User: A lone tryptophan sits in a loop beside the helices of this site on a Vibrio tail fiber assembly protein, and the binder is an antibody Fv.

Target: MKNVDVETPEAQIIHEQVYFGHGEKQITLIWNGISDKPDPEGDWIEMHGPKPIMGRYYADQDGTWKPLSQENYELEILQVDEVRRNAYFQFVSPLIEEAKIKRDLIKTPEAIAEAEELDRQTLAARLKIQQEHPWPKLPDSA

Starting binder: VH: EVQLQQSGAELVKPGASVKISCKASGYHSLPSDINWVKQSRGKSLEWIGYIRFLRGETNYNQRFKGKATLTVDKSSSTAYIQLNSLTSEDSAVYYCARLKDPFMGQFDYWGQGTSVTVSS VL: DIVMTQTTSSLSASLGDRVTISCRASQDISVLLNWYQQKPDGTVKLLLYYAKILKSGVPSRFSGSGSGTDYSLTISNLEPEDIATYYCQQDLSTPYTFGGGTKLEIK

Structure prediction before any mutation:
């Protein structure tokens, strides 16, 4: 779809980037629409979009990037683990520490009541982290 | 069904080492861990430490540093504890157990236990 | 380390009875307390977590209560399969620590 540009004689024509994947070499090529088109019969497959940044993928004949199942599963686990670890450190540990201070150091009835509320928030935060960041499913066994 | 299957009983001499295995099956072991727990005769349960399968990250009870070494083989979903320089105080049943979630200390499945007897 | 204390080491009761097992922590553990059953053959199972949430498959005759430092496990309507030793365990911080256990015997 051309959106350009009758009013400017020097207007640039914006070319869509076309992505190719190589079925055997597991490499990608970006074609600018100007140079000689890569030969599809030479194992280059026109892809629907860019190769995903994280993990290893192969170019399927249908133009989609398909994960190399075991390596991608491990990478997804590492990503979820890091997110959960950071979330526990940022949102759970401070609540526990604050409750401990209120119970062990301050000890007033008001501080103890605040600590009990912090306990409820701690439990809720732990459960929320689990719900928002579930472990990835095992790769398909087909 | 989740199962943690431990290796069999060990009878060993003082000063020796022993290695106990714990094979995990029936669940996604890679994001999980294995914890080890010692139970001496007539005594309570004592947490030794954990190891995570994917990268072998460990956390030891300070009381067992130097005594116990935790390792994993992630391809076989098997965790190991090696106990070094054995004495009669190391005679116990050793359990493996997993955490329900790596950041929550709820041991939701346990192995059957492995008896270690150090002859005096 | 957080010390977990079960002052009753052994308890006898009749079938159908209601029993309560106590557990005390050396500091506030914010309901981060779990209960385990160890059968005479050595089999260990998680019964309750977060002080009062039953693990899936645990009979409703088991219940938990408590907050702060004081916790309890109640078994209503005792059955023969309840012969076991019961342990509390804190999961607030490592090292995770267990109570000394309470052995339940049926008269």
């Amino acid at each position: 779809m051309k959106n350009v540009d009758v009013e400017t004689p020097e207007a640039q024509i914006i070319h869509e980037q076309v992505y190719f994947g190589h079925g055997e070499k597991q490499i990608t090529l970006i074609w600018n629409g100007i140079s000689d088109k890569p030969d599809p019969e030479g194992d280059w497959i026109e892809m629907h979009g860019p190769k995903p940044i994280m993990g290893r993928y192969y170019a399927d004949q249908d133009g989609t990037w398909k994960p190399l199942s075991q390596e991608n599963y491990e990478l997804e686990i590492l990503q979820v683990d890091e997110v959960r670890r950071n979330a526990y450190f940022q949102f759970v540990s401070p609540l526990i520490e604050e409750a401990k201070i209120k119970r062990d150091l301050i000890k007033t009835p008001e501080a103890i009541a605040e600590a009990e509320e912090l306990d409820r928030q701690t439990l809720a935060a732990r459960l929320k982290i689990q719900q928002e960041h579930p472990w990835p499913k095992l790769p398909d066994s087909a | 069904e989740v199962q943690l299957q431990q290796s069999g009983a060990e009878l060993v001499k003082p000063g020796a080492s022993v290695k106990i295995s714990c094979k995990a099956s029936g669940y996604h072991s890679l994001p999980s861990d294995i914890n080890w727990v010692k139970q001496s005769r007539g005594k309570s349960l004592e947490w030794i430490g954990y190891i995570r399968f994917l990268r072998g990250e460990t956390n030891y009870n300070q009381r067992f540093k130097g005594k116990a070494t935790l390792t994993v083989d992630k391809s076989s979903s098997t965790a190991y504890i090696q106990l070094n320089s054995l004495t009669s105080e190391d005679s116990a049943v050793y359990y493996c157990a997993r955490l329900k979630d790596p950041f929550m200390g709820q041991f939701d499945y346990w192995g059957q236990g492995t008896s270690v007897t150090v002859s005096s | 380390d957080i010390v977990m204390t079960q002052t009753t080491s052994s308890l006898s009761a009749s079938l159908g009875d209601r029993v309560t097992i106590s557990c005390r922590a050396s500091q506030d553990i914010s309901v981060l307390l779990n209960w385990y059953q160890q059968k005479p053959d050595g089999t260990v199972k998680l019964l309750l977590y977060y002080a009062k949430i039953l693990k899936s498959g645990v009979p409703s005759r088991f219940s938990g209560s408590g907050s702060g430092t004081d916790y309890s496990l109640t078994i209503s309507n005792l059955e023969p399969e309840d012969i076991a030793t019961y342990y509390c365990q804190q999961d607030l911080s490592t090292p995770y620590t267990f109570g000394g256990g309470t052995k339940l015997e049926i008269k």

How should I read your answers?

Model: Every structure and binding outcome here is predicted, not measured. Numbering runs sequentially along each chain. Residues marked heavy or light are the binder's, and the rest are the target's. Each design is built on and compared with the incumbent, the best so far.

User: Heavy His28 touches Leu138, heavy Asp101 meets Arg84, Tyr88 and Gln130, and heavy Phe103 lies against Arg84 and Arg85. Will heavy H28V, D101M and F103W let the binder engage more strongly?

Model: No, far less strongly, by prediction. No reliable pose emerges. Losing aspartate's salt bridge to Arg84 may matter, but the three mutations cannot be separated.

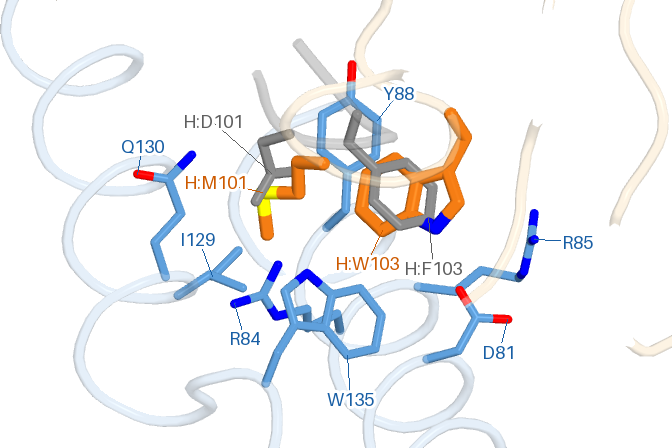
Heavy F103W and D101M near Arg84, Arg85 and Tyr88, with old side chains gray, new ones orange and target residues blue. In every panel, a dashed line is a polar contact in that particular model; the text follows the consensus of the predictions, so the two can differ.

User: Light Leu32 just grazes Arg126. Is binding impaired by light L32A?

Model: Yes, predicted binding is impaired. Alanine makes no lasting contact, though heavy Asp101 gains a hydrogen bond to Gln130. It may be too short to serve this position.

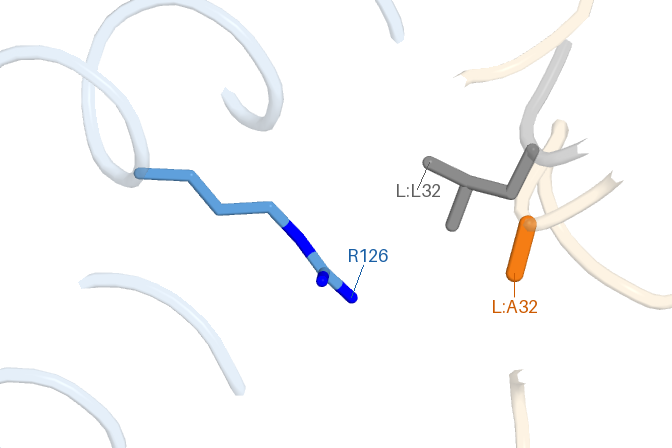
Light L32A beside Arg126.

User: Heavy Leu30 touches Tyr73, heavy Arg52 pairs with Asp81, and heavy Pro102 rests on Trp135. Should I expect heavy L30G, R52K and P102A to leave binding intact or change it?

Model: Change it, for the worse, in the model. The placement is uncertain. Lysine keeps the charge, but the smaller glycine and alanine may give up packing and loop rigidity.

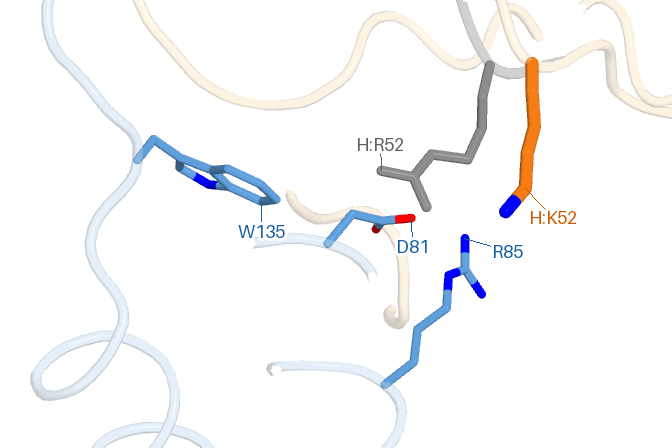
Heavy R52K with Asp81, Arg85 and Trp135.

User: Heavy Met104 leans on Arg126. Before I order heavy M104E, does it hurt binding?

Model: No, it is predicted to help, and this becomes the incumbent. Glutamate keeps that contact and hydrogen-bonds to Tyr88 and Gln130, while heavy Phe103 gains Trp135. A carboxylate of similar reach probably suits these polar neighbors better.

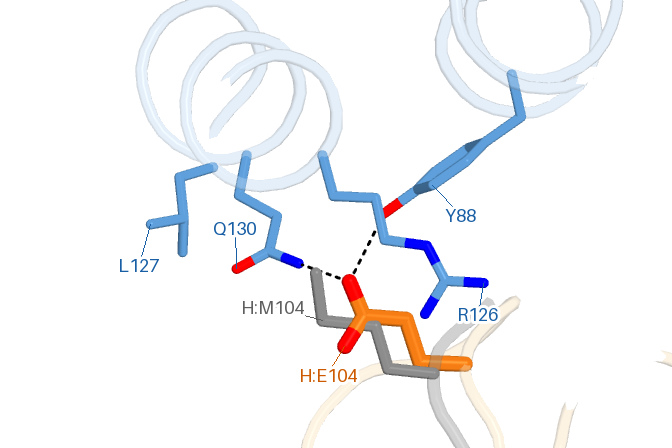
Heavy M104E among Tyr88, Arg126 and Gln130.

User: Heavy Leu30 touches Tyr73 and Ile77, light Asp28 pairs with Arg103, and light Tyr50 touches Leu123. With heavy L30F plus light D28P and Y50K, would the binder hold more firmly?

Model: No, much less firmly, as modelled. The binder shifts: the proline meets Glu116, the phenylalanine and lysine only brush the target, and heavy Leu54 leaves Glu74 and Ile77. New salt bridges elsewhere apparently cannot compensate.

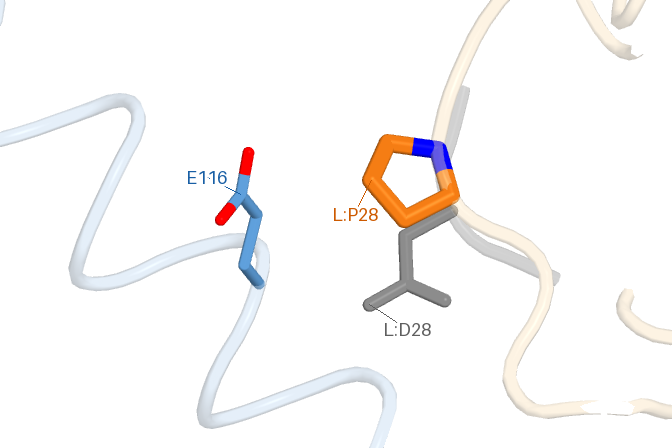
Light D28P near Glu116, with the old binder laid onto the new pose.

User: Heavy Pro31 nestles against Ile77 and Trp135. Will heavy P31L strengthen engagement?

Model: No, predicted engagement is far weaker. Leucine touches the same pair, but heavy Leu30 loses Tyr73 and heavy Phe103 loses Trp135. Proline's compact, rigid ring may keep those neighbors in place.

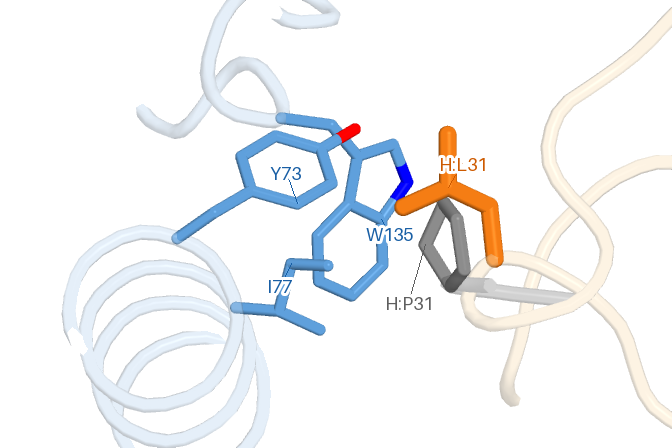
Heavy P31L with Tyr73, Ile77 and Trp135.

User: Heavy Leu54 covers Glu74, Ile77 and Leu78, heavy Pro102 meets Trp135, and light Ile53 meets Leu123. Do heavy L54Y and P102S with light I53G impair binding?

Model: Yes, severely, the prediction says, leaving no dependable pose. Three nonpolar contacts change together, so tyrosine's bulk and the two smaller replacements are all suspects.

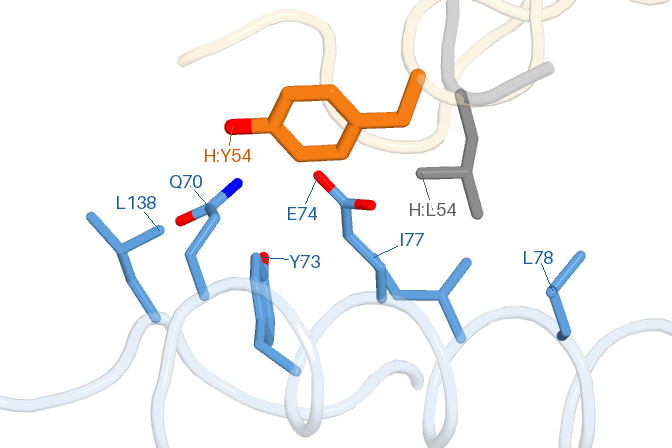
Heavy L54Y near Glu74, Ile77 and Leu78, with the variant laid onto the earlier pose.

User: Heavy Glu104 hydrogen-bonds to Tyr88 and Gln130 and touches Arg126. Does heavy E104T leave binding intact or change it?

Model: Expect a large change for the worse. The model finds no convincing pose. Since uncharged methionine is tolerated here, threonine's short, branched shape is a likelier problem than lost charge alone.

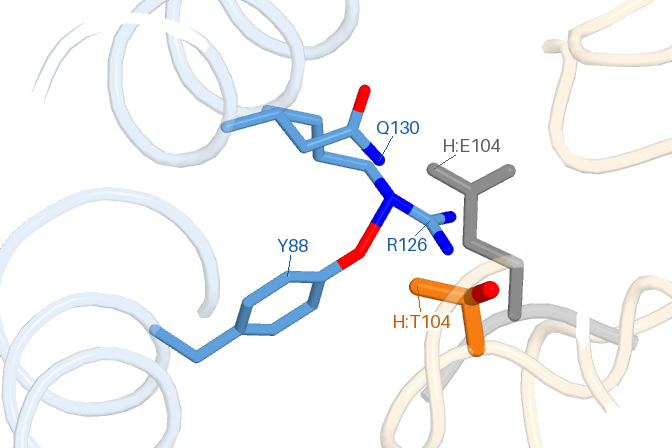
Heavy E104T with Tyr88, Arg126 and Gln130.

User: Light Ser30 touches Ile96, light Leu32 touches Arg126, and light Tyr50 touches Leu123. Before I order light S30T, L32R and Y50H, do they hurt?

Model: Yes, predicted binding suffers badly, and the pose is unresolved. An arginine facing Arg126 could be repelled, though the other mutations may contribute.

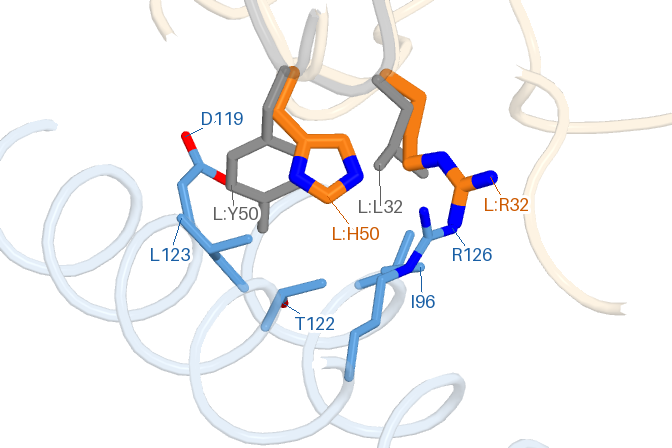
Light Y50H and L32R near Leu123 and Arg126, with the variant laid onto the earlier pose.

User: Light Val31 touches Asp119, light Leu32 touches Arg126, and light Leu92 touches Ile96. Would light V31I, L32D and L92D give a firmer hold?

Model: Yes, the computed hold is firmer, and all three enter the incumbent. Light Ile31 stays on Asp119, light Asp32 forms a salt bridge with Arg126, and light Asp92 forms one with Lys100. Complementing this basic patch probably helps, though no mutation is isolated.

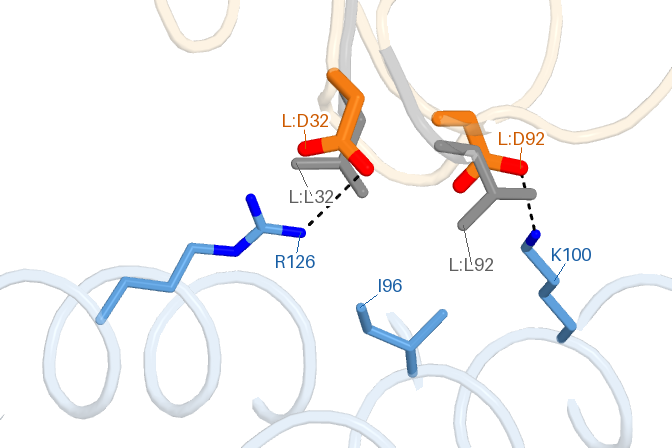
Light L32D and L92D with Ile96, Lys100 and Arg126.

User: Heavy Leu30 and Pro31 cover Tyr73, Ile77 and Trp135, while light Asp28 meets Lys100, Arg103 and Asp104. Will heavy L30T and P31E with light D28N strengthen engagement?

Model: No, it is predicted to be far weaker, with no trustworthy pose. Polar groups on a nonpolar patch and loss of the Arg103 charge pairing could both be costly.

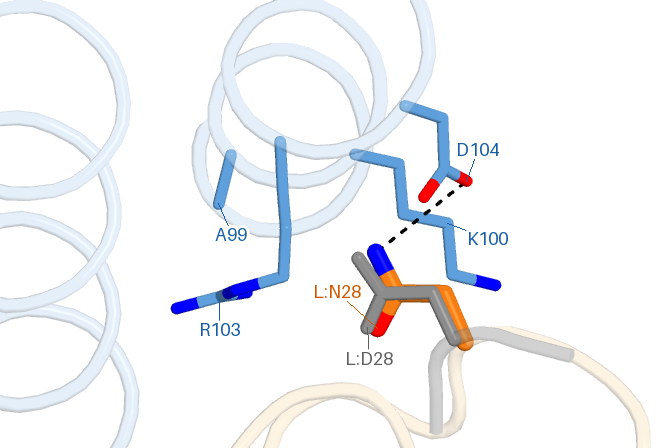
Light D28N with Lys100, Arg103 and Asp104.

User: Heavy Tyr27 has no consistent target contact. Is binding impaired by heavy Y27D?

Model: No, predicted binding is preserved, and the incumbent stays. Aspartate also makes no lasting contact. Elsewhere, light-chain gains may offset heavy-chain losses.

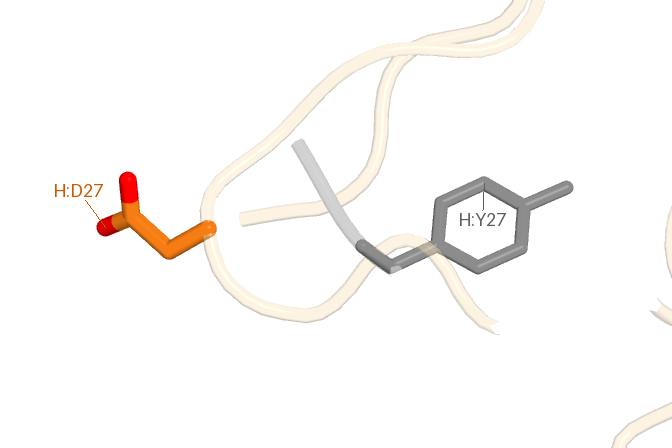
Heavy Y27D, with the old binder laid onto the new pose and no target residue close enough to draw.

User: Heavy Glu104 bonds to Gln130, light Asp28 pairs with Arg103, and light Tyr50 touches Leu123 and Arg126. Should heavy E104Y with light D28Q and Y50Q leave binding intact or change it?

Model: Change it, much for the worse, by prediction. The tyrosine and light Gln50 hydrogen-bond to Arg126, and light Gln28 to Asp104. However, the Arg103 salt bridge goes and heavy Phe103 loses Asp81 and Trp135, which may outweigh those gains.

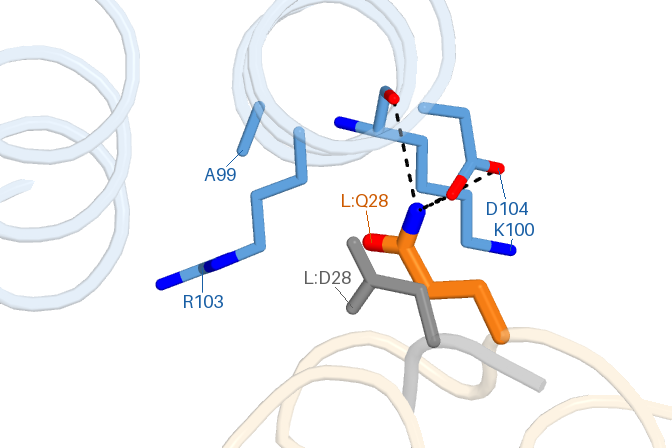
Light D28Q with Lys100, Arg103 and Asp104.

User: Heavy Asp101 pairs with Arg84, heavy Phe103 touches Asp81, Arg85, Tyr88 and Trp135, and light Asp28 pairs with Arg103. Before ordering heavy D101N and F103Q with light D28E, should I worry about binding?

Model: Yes, modelled binding suffers greatly, and no credible pose appears. The light mutation keeps its charge, so I suspect the lost heavy-chain charge and aromatic ring, without being able to apportion blame.

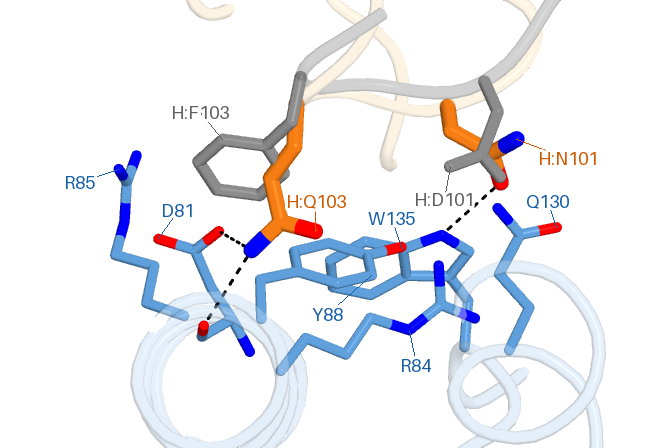
Heavy F103Q and D101N near Arg84, Tyr88 and Trp135.

User: Heavy His28 touches Leu138, heavy Ser29 has no stable contact, and light Tyr50 touches Leu123 and Arg126. With heavy H28N and S29F plus light Y50K, would the binder hold more firmly?

Model: Yes, more firmly in the prediction, making this the incumbent. Heavy Asn28 hydrogen-bonds to Tyr73 and the Pro136 backbone, and heavy Asp101 to Trp135. Heavy Phe29 makes no lasting contact, while light Lys50 keeps Leu123 but sits near the like-charged Arg126. The new hydrogen bonds are a plausible cause. Light Y50K also appears in a much poorer design, so its own effect is unclear.

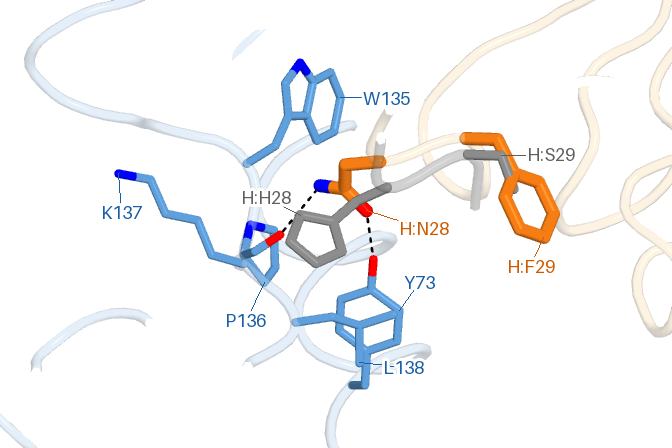
Heavy H28N and S29F near Tyr73, Trp135 and Pro136.

User: Heavy Arg55 rests on Leu78. Will heavy R55K strengthen engagement?

Model: No, predicted strength is about the same, so arginine stays. Lysine touches Leu78 too, suggesting that either long side chain serves.

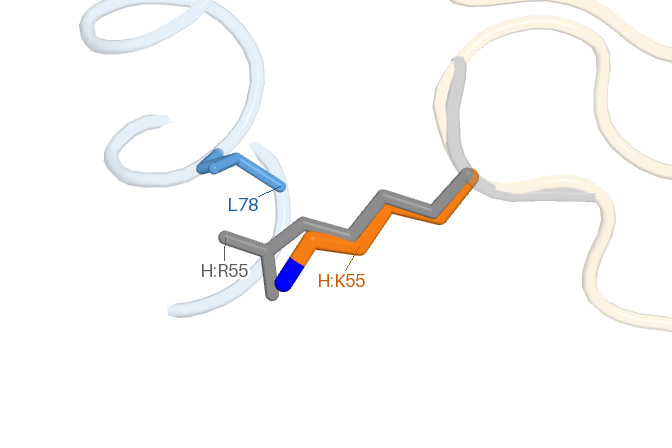
Heavy R55K beside Leu78.

User: Which design is best overall, and what does this target want?

Model: The best carries heavy H28N, S29F and M104E with light V31I, L32D, Y50K and L92D. Its predicted binding is far better than the start's, with moderate confidence in the interface.

Final binder: VH: EVQLQQSGAELVKPGASVKISCKASGYNFLPSDINWVKQSRGKSLEWIGYIRFLRGETNYNQRFKGKATLTVDKSSSTAYIQLNSLTSEDSAVYYCARLKDPFEGQFDYWGQGTSVTVSS VL: DIVMTQTTSSLSASLGDRVTISCRASQDISIDLNWYQQKPDGTVKLLLYKAKILKSGVPSRFSGSGSGTDYSLTISNLEPEDIATYYCQQDDSTPYTFGGGTKLEIK

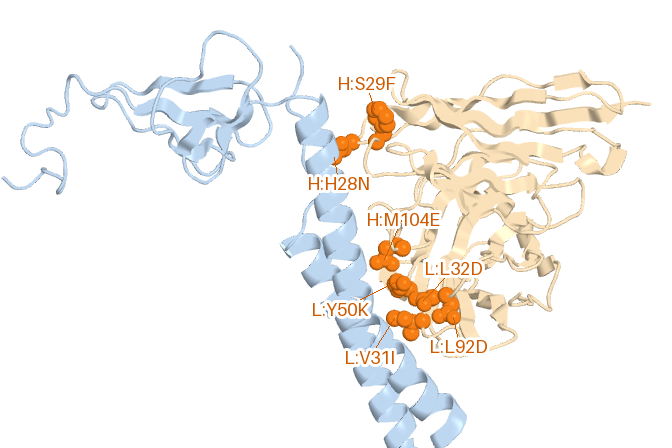
The whole final complex, target pale blue and binder pale orange, with side chains that differ from the start as orange spheres.

The predictions favor nonpolar packing around Tyr73, Ile77, Leu78 and Trp135, supplied by heavy Leu30, Pro31, Leu54, Pro102 and Phe103, with heavy Asn28 hydrogen-bonding at the edge. Light Ile31 and Ile53 cover Leu123.

They also favor acids facing the target's basic residues: heavy Asp101 at Arg84, light Asp28 at Arg103 and light Asp92 at Lys100. Light Asp32 may help near Arg126, though that salt bridge is not seen in the final model. Heavy Glu104 reaches Gln130, and heavy Arg52 and Lys74 pair with Asp81 and Glu74.

The clearest things to avoid are leucine at heavy 31, threonine at heavy 104 and alanine at light 32. The predictions also discourage removing the established charge pairs or reshaping the nonpolar core, though that evidence comes mostly from combined mutations.